# Side-chain replacements in a minibinder against shikimate kinase

The binder covers a largely helical surface of shikimate kinase from a Planctomycetota bacterium, where aromatic side chains and a proline lie among charged residues. All structures and binding changes described here come from computational evaluation of predicted interfaces, and none is measured.

Target sequence: MSAAIVLIGPRAAGKTTLGRRLAEQLGCDFVDADALLERRHGRTIADWLRADSAGFRRAEAALLGELLARSDAVVALGGGIVEDTECRNRLAAHPRVIALRAPVPELIARQRGSDRPPLTELPPDQETAAVWKRRFPRYHEACRGRWVDTAGSEEQAYERLLAAVRGLQSLPPTRGGAAGSSSGS

Starting binder, 70 residues: QYSPKQRKILKDAEEFFSKVYRKLNKAKKKNGKKPISKEKFEELIKDFPKDMVKDVDIDEFIKILLKKLQ

Computed backbone of the complex, before any changes:
């Protein structure tokens, strides 16, 4: 039994598409956190964010604790999960977090036609760029630098994701104590 | 071998991280802390996607790095 593989990153980076495919290949469950929140609370995230964004963020944070305790699952988290400092700290402590990214123009193109409510007063293209700029360091912290570029074809993106997942399994077992790396080369 | 585009990416990243290093140490000094060594800084940034430096809010990045160094 392995700790859940957790996917973070901006909207349209490929978390759901690639995450579902990954779970299928690994023979484990796929959980879309946003879809689960909508199902449990009987409302769309769009409506929830408009009516009570703080309440949405609290529910999102509560679900995160449940999802990080999962084993043998792939979990896709909402793009805004990293805004909360405590959620970011929990993600950074989790061993199997990967952040998906794509070039900002590609994220913009993938998001055109979305009816998700705006996060800012900016026009949609400028909003995507501004939100990304602010959130990028937070994704970087949360995933501890484990990025996967999803530019290009779905097949190419999936191959990179699978390679990153296999790389997590190759990480050194521990980093504890005075038994750290002491020999010089 | 690097293409001209790849060389520009690396050059922009070097300039960006030099600025980050200076700003980080300035912020540490302001908080009464010793500067970070070049070696420790290189380790801190080794996994940062170099092609994304122009899409990053530098002040947010400094805040994250300061927390990591606590």

Initially, a binder loop spanning F48 to D57 lies against target R101, W132, K133, F136, P137, H140 and W147. Binder helix 3 continues over target P137, R138 and E141 toward R88. Each design is made from the best binder so far, called the template.

## Design 1: P49→A and E60→Q

The predicted interface after P49→A and E60→Q is less stable. In the template, binder P49 rests against target R101, F136 and W147, while binder E60 forms a salt bridge with target R138. The variant cannot be placed reliably. Losing either the rigid ring or the negative charge could be responsible.

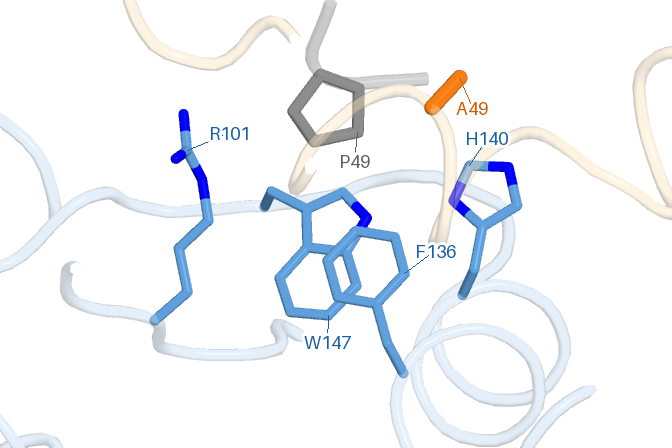
P49→A overlaid on the earlier pose, with the old side chain gray, the new one orange and target R101, F136, H140 and W147 blue. The close-ups each come from a single predicted structure, whose polar contacts are dashed; some don't hold up in repeat predictions, and the text doesn't count them.

## Design 2: F48→Q and M52→D

With F48→Q and M52→D, the binder is expected to bind less readily. In the template loop, F48 contacts target F136 and H140, and M52 contacts target R101, W132 and F136. No dependable pose emerges, but polar side chains probably cover this aromatic patch poorly.

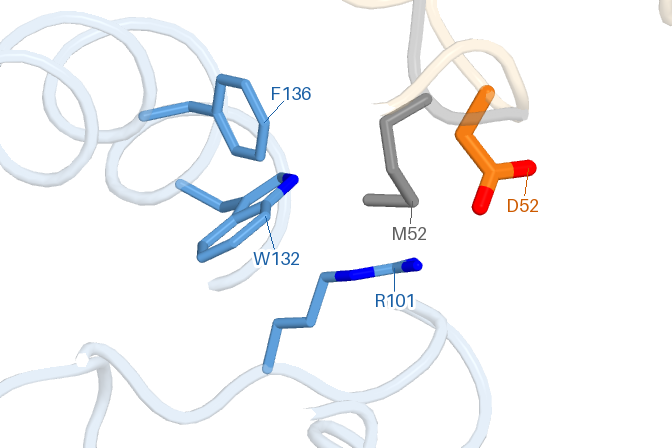
M52→D overlaid on the earlier pose, beside target R101, W132 and F136.

## Design 3: I64→A and K67→S

Relative to the template, I64→A with K67→S seems to disfavor complex formation in the model. On binder helix 3, I64 leans on target E141, and K67 sits near the like-charged target R88. The new contacts are uncertain, though lost packing may outweigh any relief of repulsion.

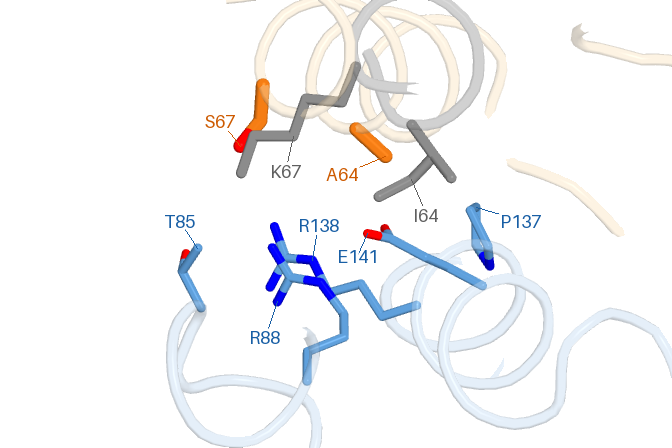
I64→A and K67→S with target T85, R88, P137, R138 and E141.

## Design 4: I64→K and K67→T

What I64→K and K67→T produce is weaker predicted binding. Lysine at binder position 64 could in principle pair with target E141, and threonine removes a positive charge near target R88. No reliable arrangement supports either benefit, and the loss of nonpolar surface at position 64 may matter more.

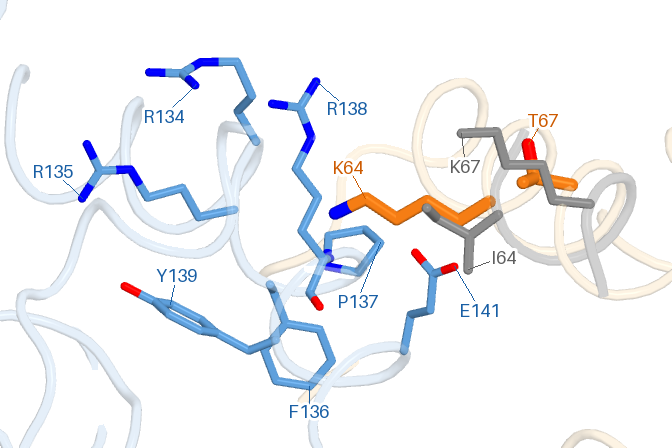
I64→K and K67→T overlaid on the earlier pose, near target P137, R138 and E141.

## Design 5: V56→Q and F61→L

After V56→Q and F61→L, the modelled interface is less stable. Binder V56 lies over target F136 and P137, and binder F61 also meets P137. Glutamine may be too polar for this spot, but the variant's placement is unresolved and the two effects cannot be separated. The starting binder remains the template.

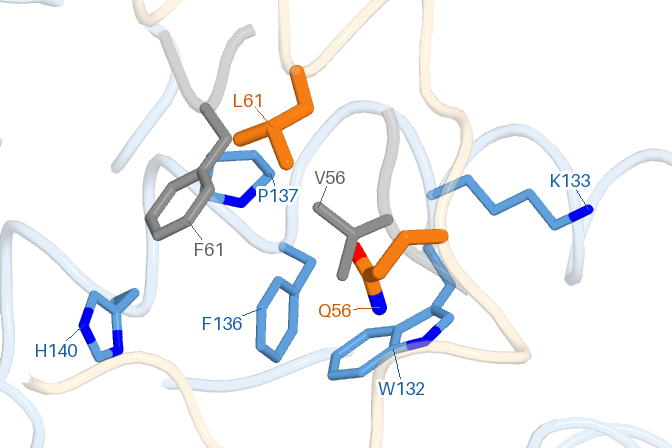
V56→Q and F61→L with target W132, K133, F136, P137 and H140.

## Design 6: K67→R

Carrying K67→R, the binder is predicted to bind more readily. Arginine remains close to target R88, as lysine is in the template, but adds a hydrogen bond to target N89 and a salt bridge with target E141. Its longer reach and broad guanidinium group probably let it engage both partners, offsetting the nearby positive charge. This design becomes the template.

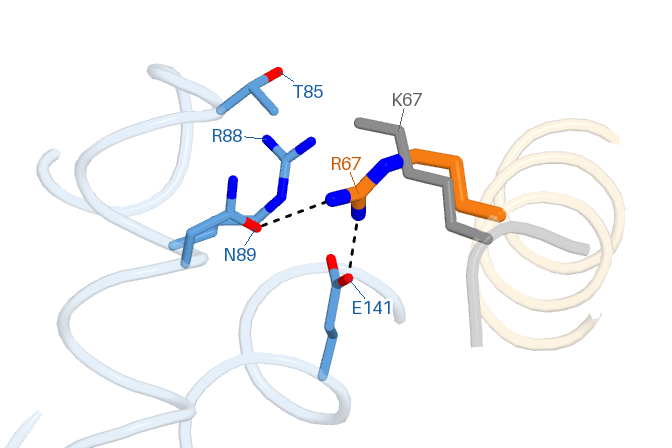
K67→R with target T85, R88, N89 and E141.

## Design 7: P49→D

Compared with the new template, P49→D is predicted to disfavor complex formation strongly. The binder's proline sits against target F136 and W147, whereas the aspartate variant finds no well-defined position. A carboxylate is probably costly to desolvate beside these rings, and the loop may also lose rigidity. P49 is retained.

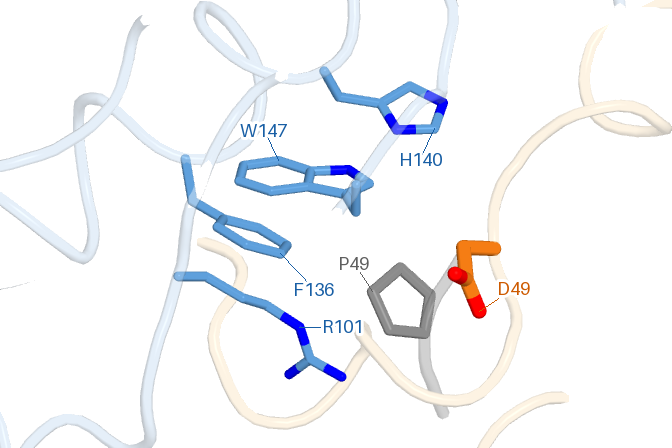
P49→D with target R101, F136, H140 and W147.

## Design 8: F61→L and I64→V

Together, F61→L and I64→V produce much tighter computed binding. Both smaller side chains keep their partners: binder L61 touches target P137, and binder V64 touches target P137 and E141. In the loop, binder D47, P49 and D57 gain packing with target G145, R101 and K133, respectively, while binder D55 leaves target W132.

Less bulk on helix 3 may let the binder settle more closely, although neither replacement can be credited alone. The presence of F61→L here suggests that V56→Q is the liability in design 5, but the backgrounds differ. Both replacements are carried forward.

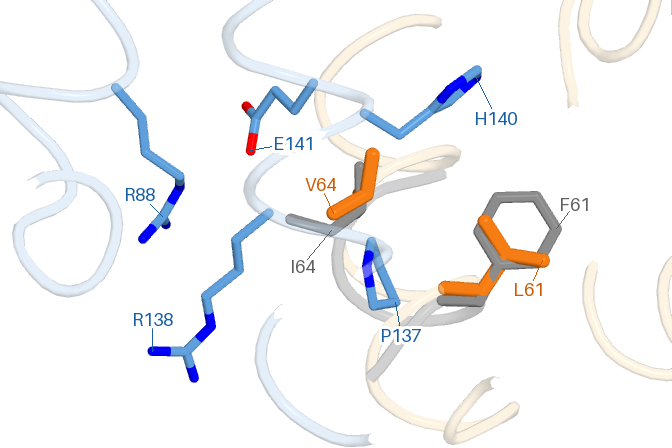
F61→L and I64→V with target R88, P137, R138, H140 and E141.

## Design 9: V56→I

The interface after V56→I is predicted to be less stable. In the binder loop, isoleucine meets target F136 and P137 just as valine does, so the contacts do not explain the loss. The extra carbon may crowd a close fit, and V56 stays.

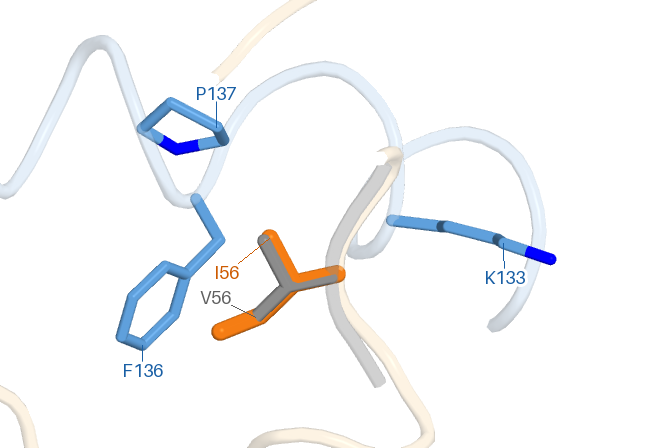
V56→I with target K133, F136 and P137.

## Design 10: V64→T

With V64→T, the binder engages the target less readily in the model. Threonine resembles valine in shape and keeps the contacts with target P137 and E141. The likely difference is chemical: a hydroxyl replaces a methyl and may shed water without gaining a hydrogen bond to the target. V64 is kept.

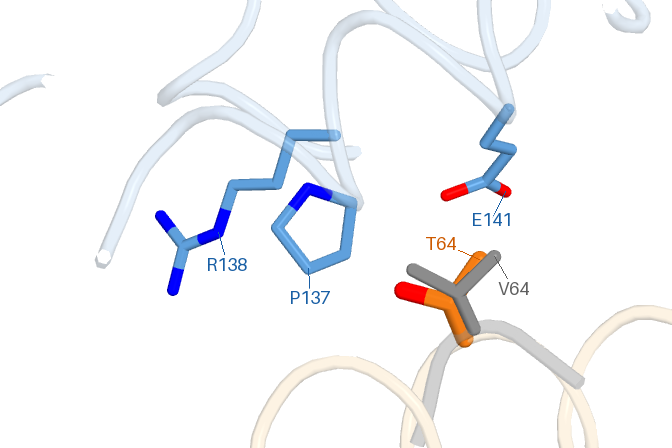
V64→T with target P137, R138 and E141.

## Design 11: R67→W

Against the template, R67→W is computed to disfavor complex formation by a wide margin. Tryptophan lies against target T85 and N89, giving up arginine's hydrogen bond to N89 and salt bridge with E141. Binder K68 now pairs with target E141, while binder E60 loses contact with target P137. The substitute salt bridge apparently does not compensate, and R67 is retained.

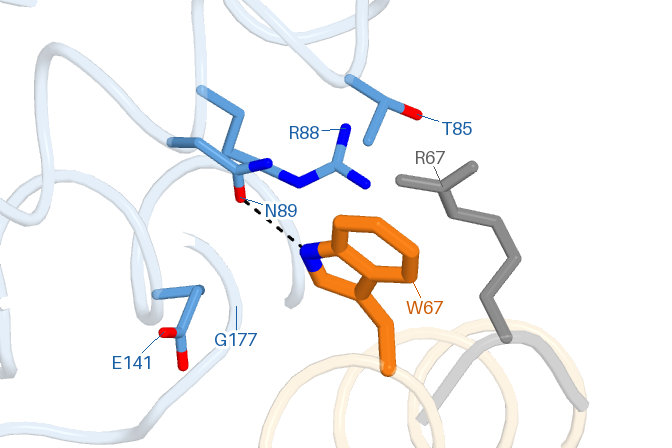
R67→W with target T85, R88, N89 and E141.

## Design 12: E60→W and R67→Y

What E60→W and R67→Y produce is far weaker predicted binding. In the template, E60 contacts target R134 and P137 and pairs with R138, while R67 pairs with target E141. The variant has no trustworthy pose. Neutral aromatic rings can reproduce neither salt bridge, which plausibly leaves helix 3 poorly anchored.

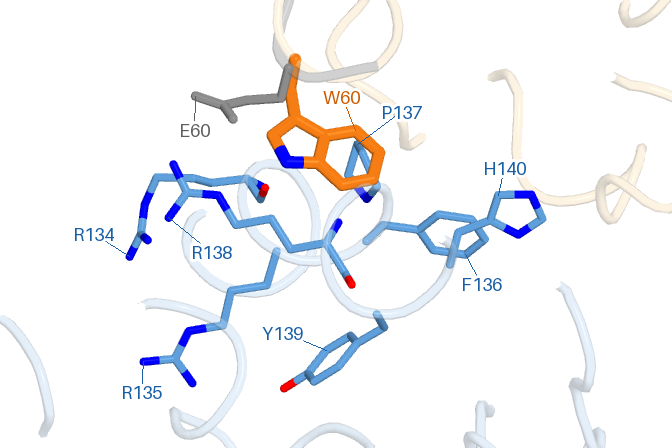
E60→W overlaid on the earlier pose, near target R134, P137 and R138.

## Design 13: V56→E

The computed interface after V56→E is much less stable. Binder V56 covers target F136 and P137, and with glutamate the complex is no longer well defined. Burying a charge against these nonpolar rings is the probable cost, despite the nearby target K133.

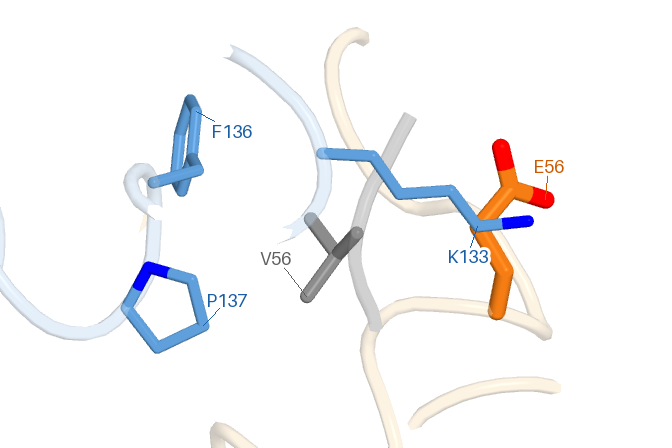
V56→E overlaid on the earlier pose, beside target K133, F136 and P137.

## Design 14: V56→A

Bearing V56→A, the binder is expected to bind about as before. Alanine still reaches target F136 but not P137, and binder D55 regains its contact with target W132. These changes may offset each other, and the position seems to tolerate less bulk better than more. The template keeps V56.

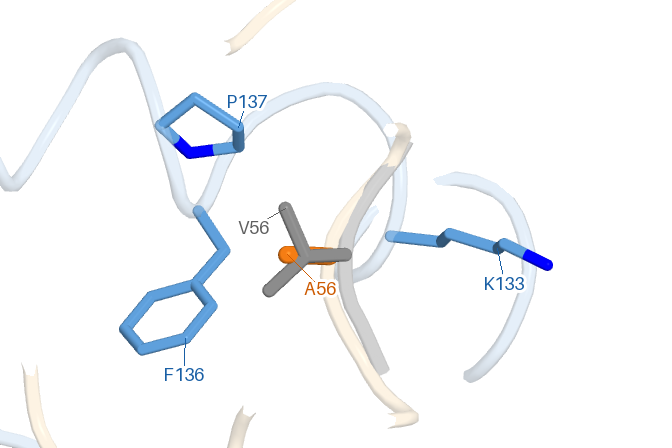
V56→A with target K133, F136 and P137, the old binder overlaid on the new pose.

## Design 15: D47→G

Relative to the template, D47→G is predicted to disfavor complex formation. Binder D47 rests against G145 in a target loop, whereas glycine only grazes target H140, G145 and W147. Removing the side chain probably loosens this contact and may make the binder loop more flexible. D47 stays.

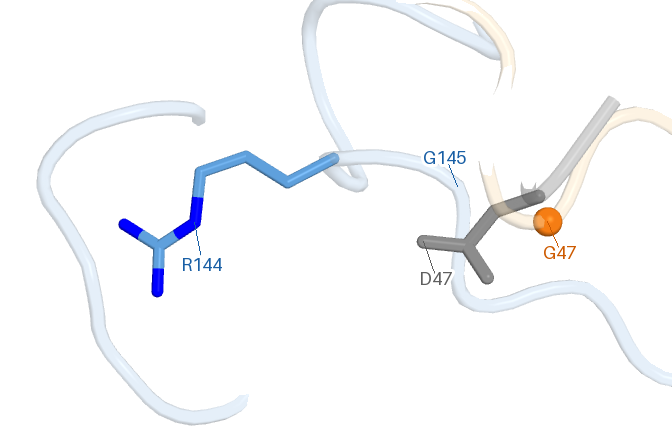
D47→G with target R144 and G145.

## Design 16: K68→M

K68→M yields much tighter modelled binding. Lysine at this helix 3 position has no persistent target partner, while methionine lies against target H140. A flexible, uncharged side chain plausibly suits the histidine ring and extends the covered surface.

Other contacts shift and may contribute. Binder M52 exchanges target W132 for W147, binder D55 gains target F136 as binder F48 and P49 lose it, and binder E60 adds packing against target R138. This design becomes the template.

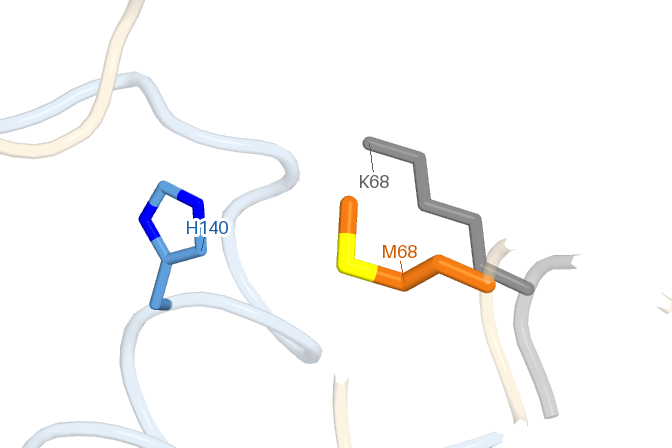
K68→M with target H140.

## Design 17: M52→R and E60→G

After M52→R and E60→G, the predicted interface is far less stable. Binder M52 contacts target F136 and W147, and binder E60 lies along target P137 while pairing with R138. The variant's contacts cannot be assigned with confidence. Arginine brings charge to an aromatic patch, while glycine removes a salt bridge and may weaken the helix, so either could be responsible. Neither is kept.

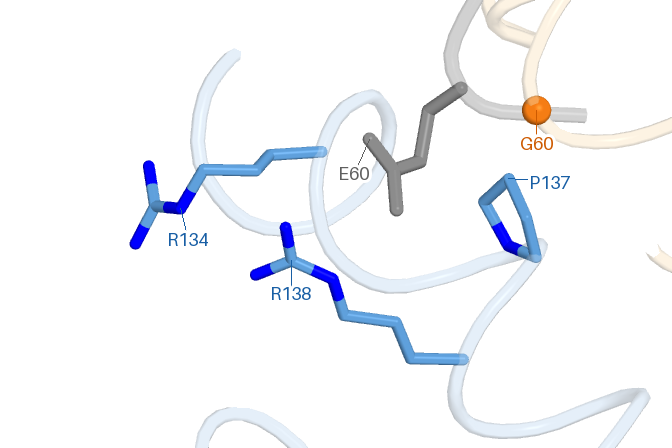
E60→G with target R134, P137 and R138.

## The resulting binder: F61→L, I64→V, K67→R and K68→M

Design 16 is the best overall, with a confidently modelled interface and far better predicted binding than the starting binder.

Final sequence: QYSPKQRKILKDAEEFFSKVYRKLNKAKKKNGKKPISKEKFEELIKDFPKDMVKDVDIDELIKVLLRMLQ

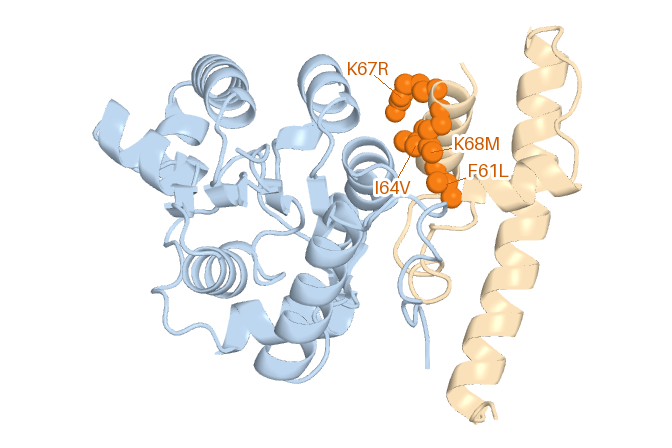
The final complex, with the target pale blue, the binder pale orange and side chains that differ from the start as orange spheres.

## What this target wants from a binder

The predictions favor moderately sized nonpolar side chains over target F136, P137, H140 and W147. The binder loop supplies P49, M52 and valine or alanine at position 56, alongside the aromatic F48. Helix 3 supplies M68 and the L61 and V64 pair. Support for F48 and M52 comes only from combined replacements.

Around this patch, the predictions favor complementary charges, most clearly binder R67 against target E141. Binder E60 against target R138 also appears useful, although it is never replaced alone, and aspartate is preferred to glycine at binder position 47. The salt bridge from binder D51 to target R101 and the backbone hydrogen bond from binder D57 to target K133 persist but are untested.

The predictions argue against acidic side chains at binder positions 49 and 56, extra bulk at 56, polarity at 64 and an aromatic ring in place of R67.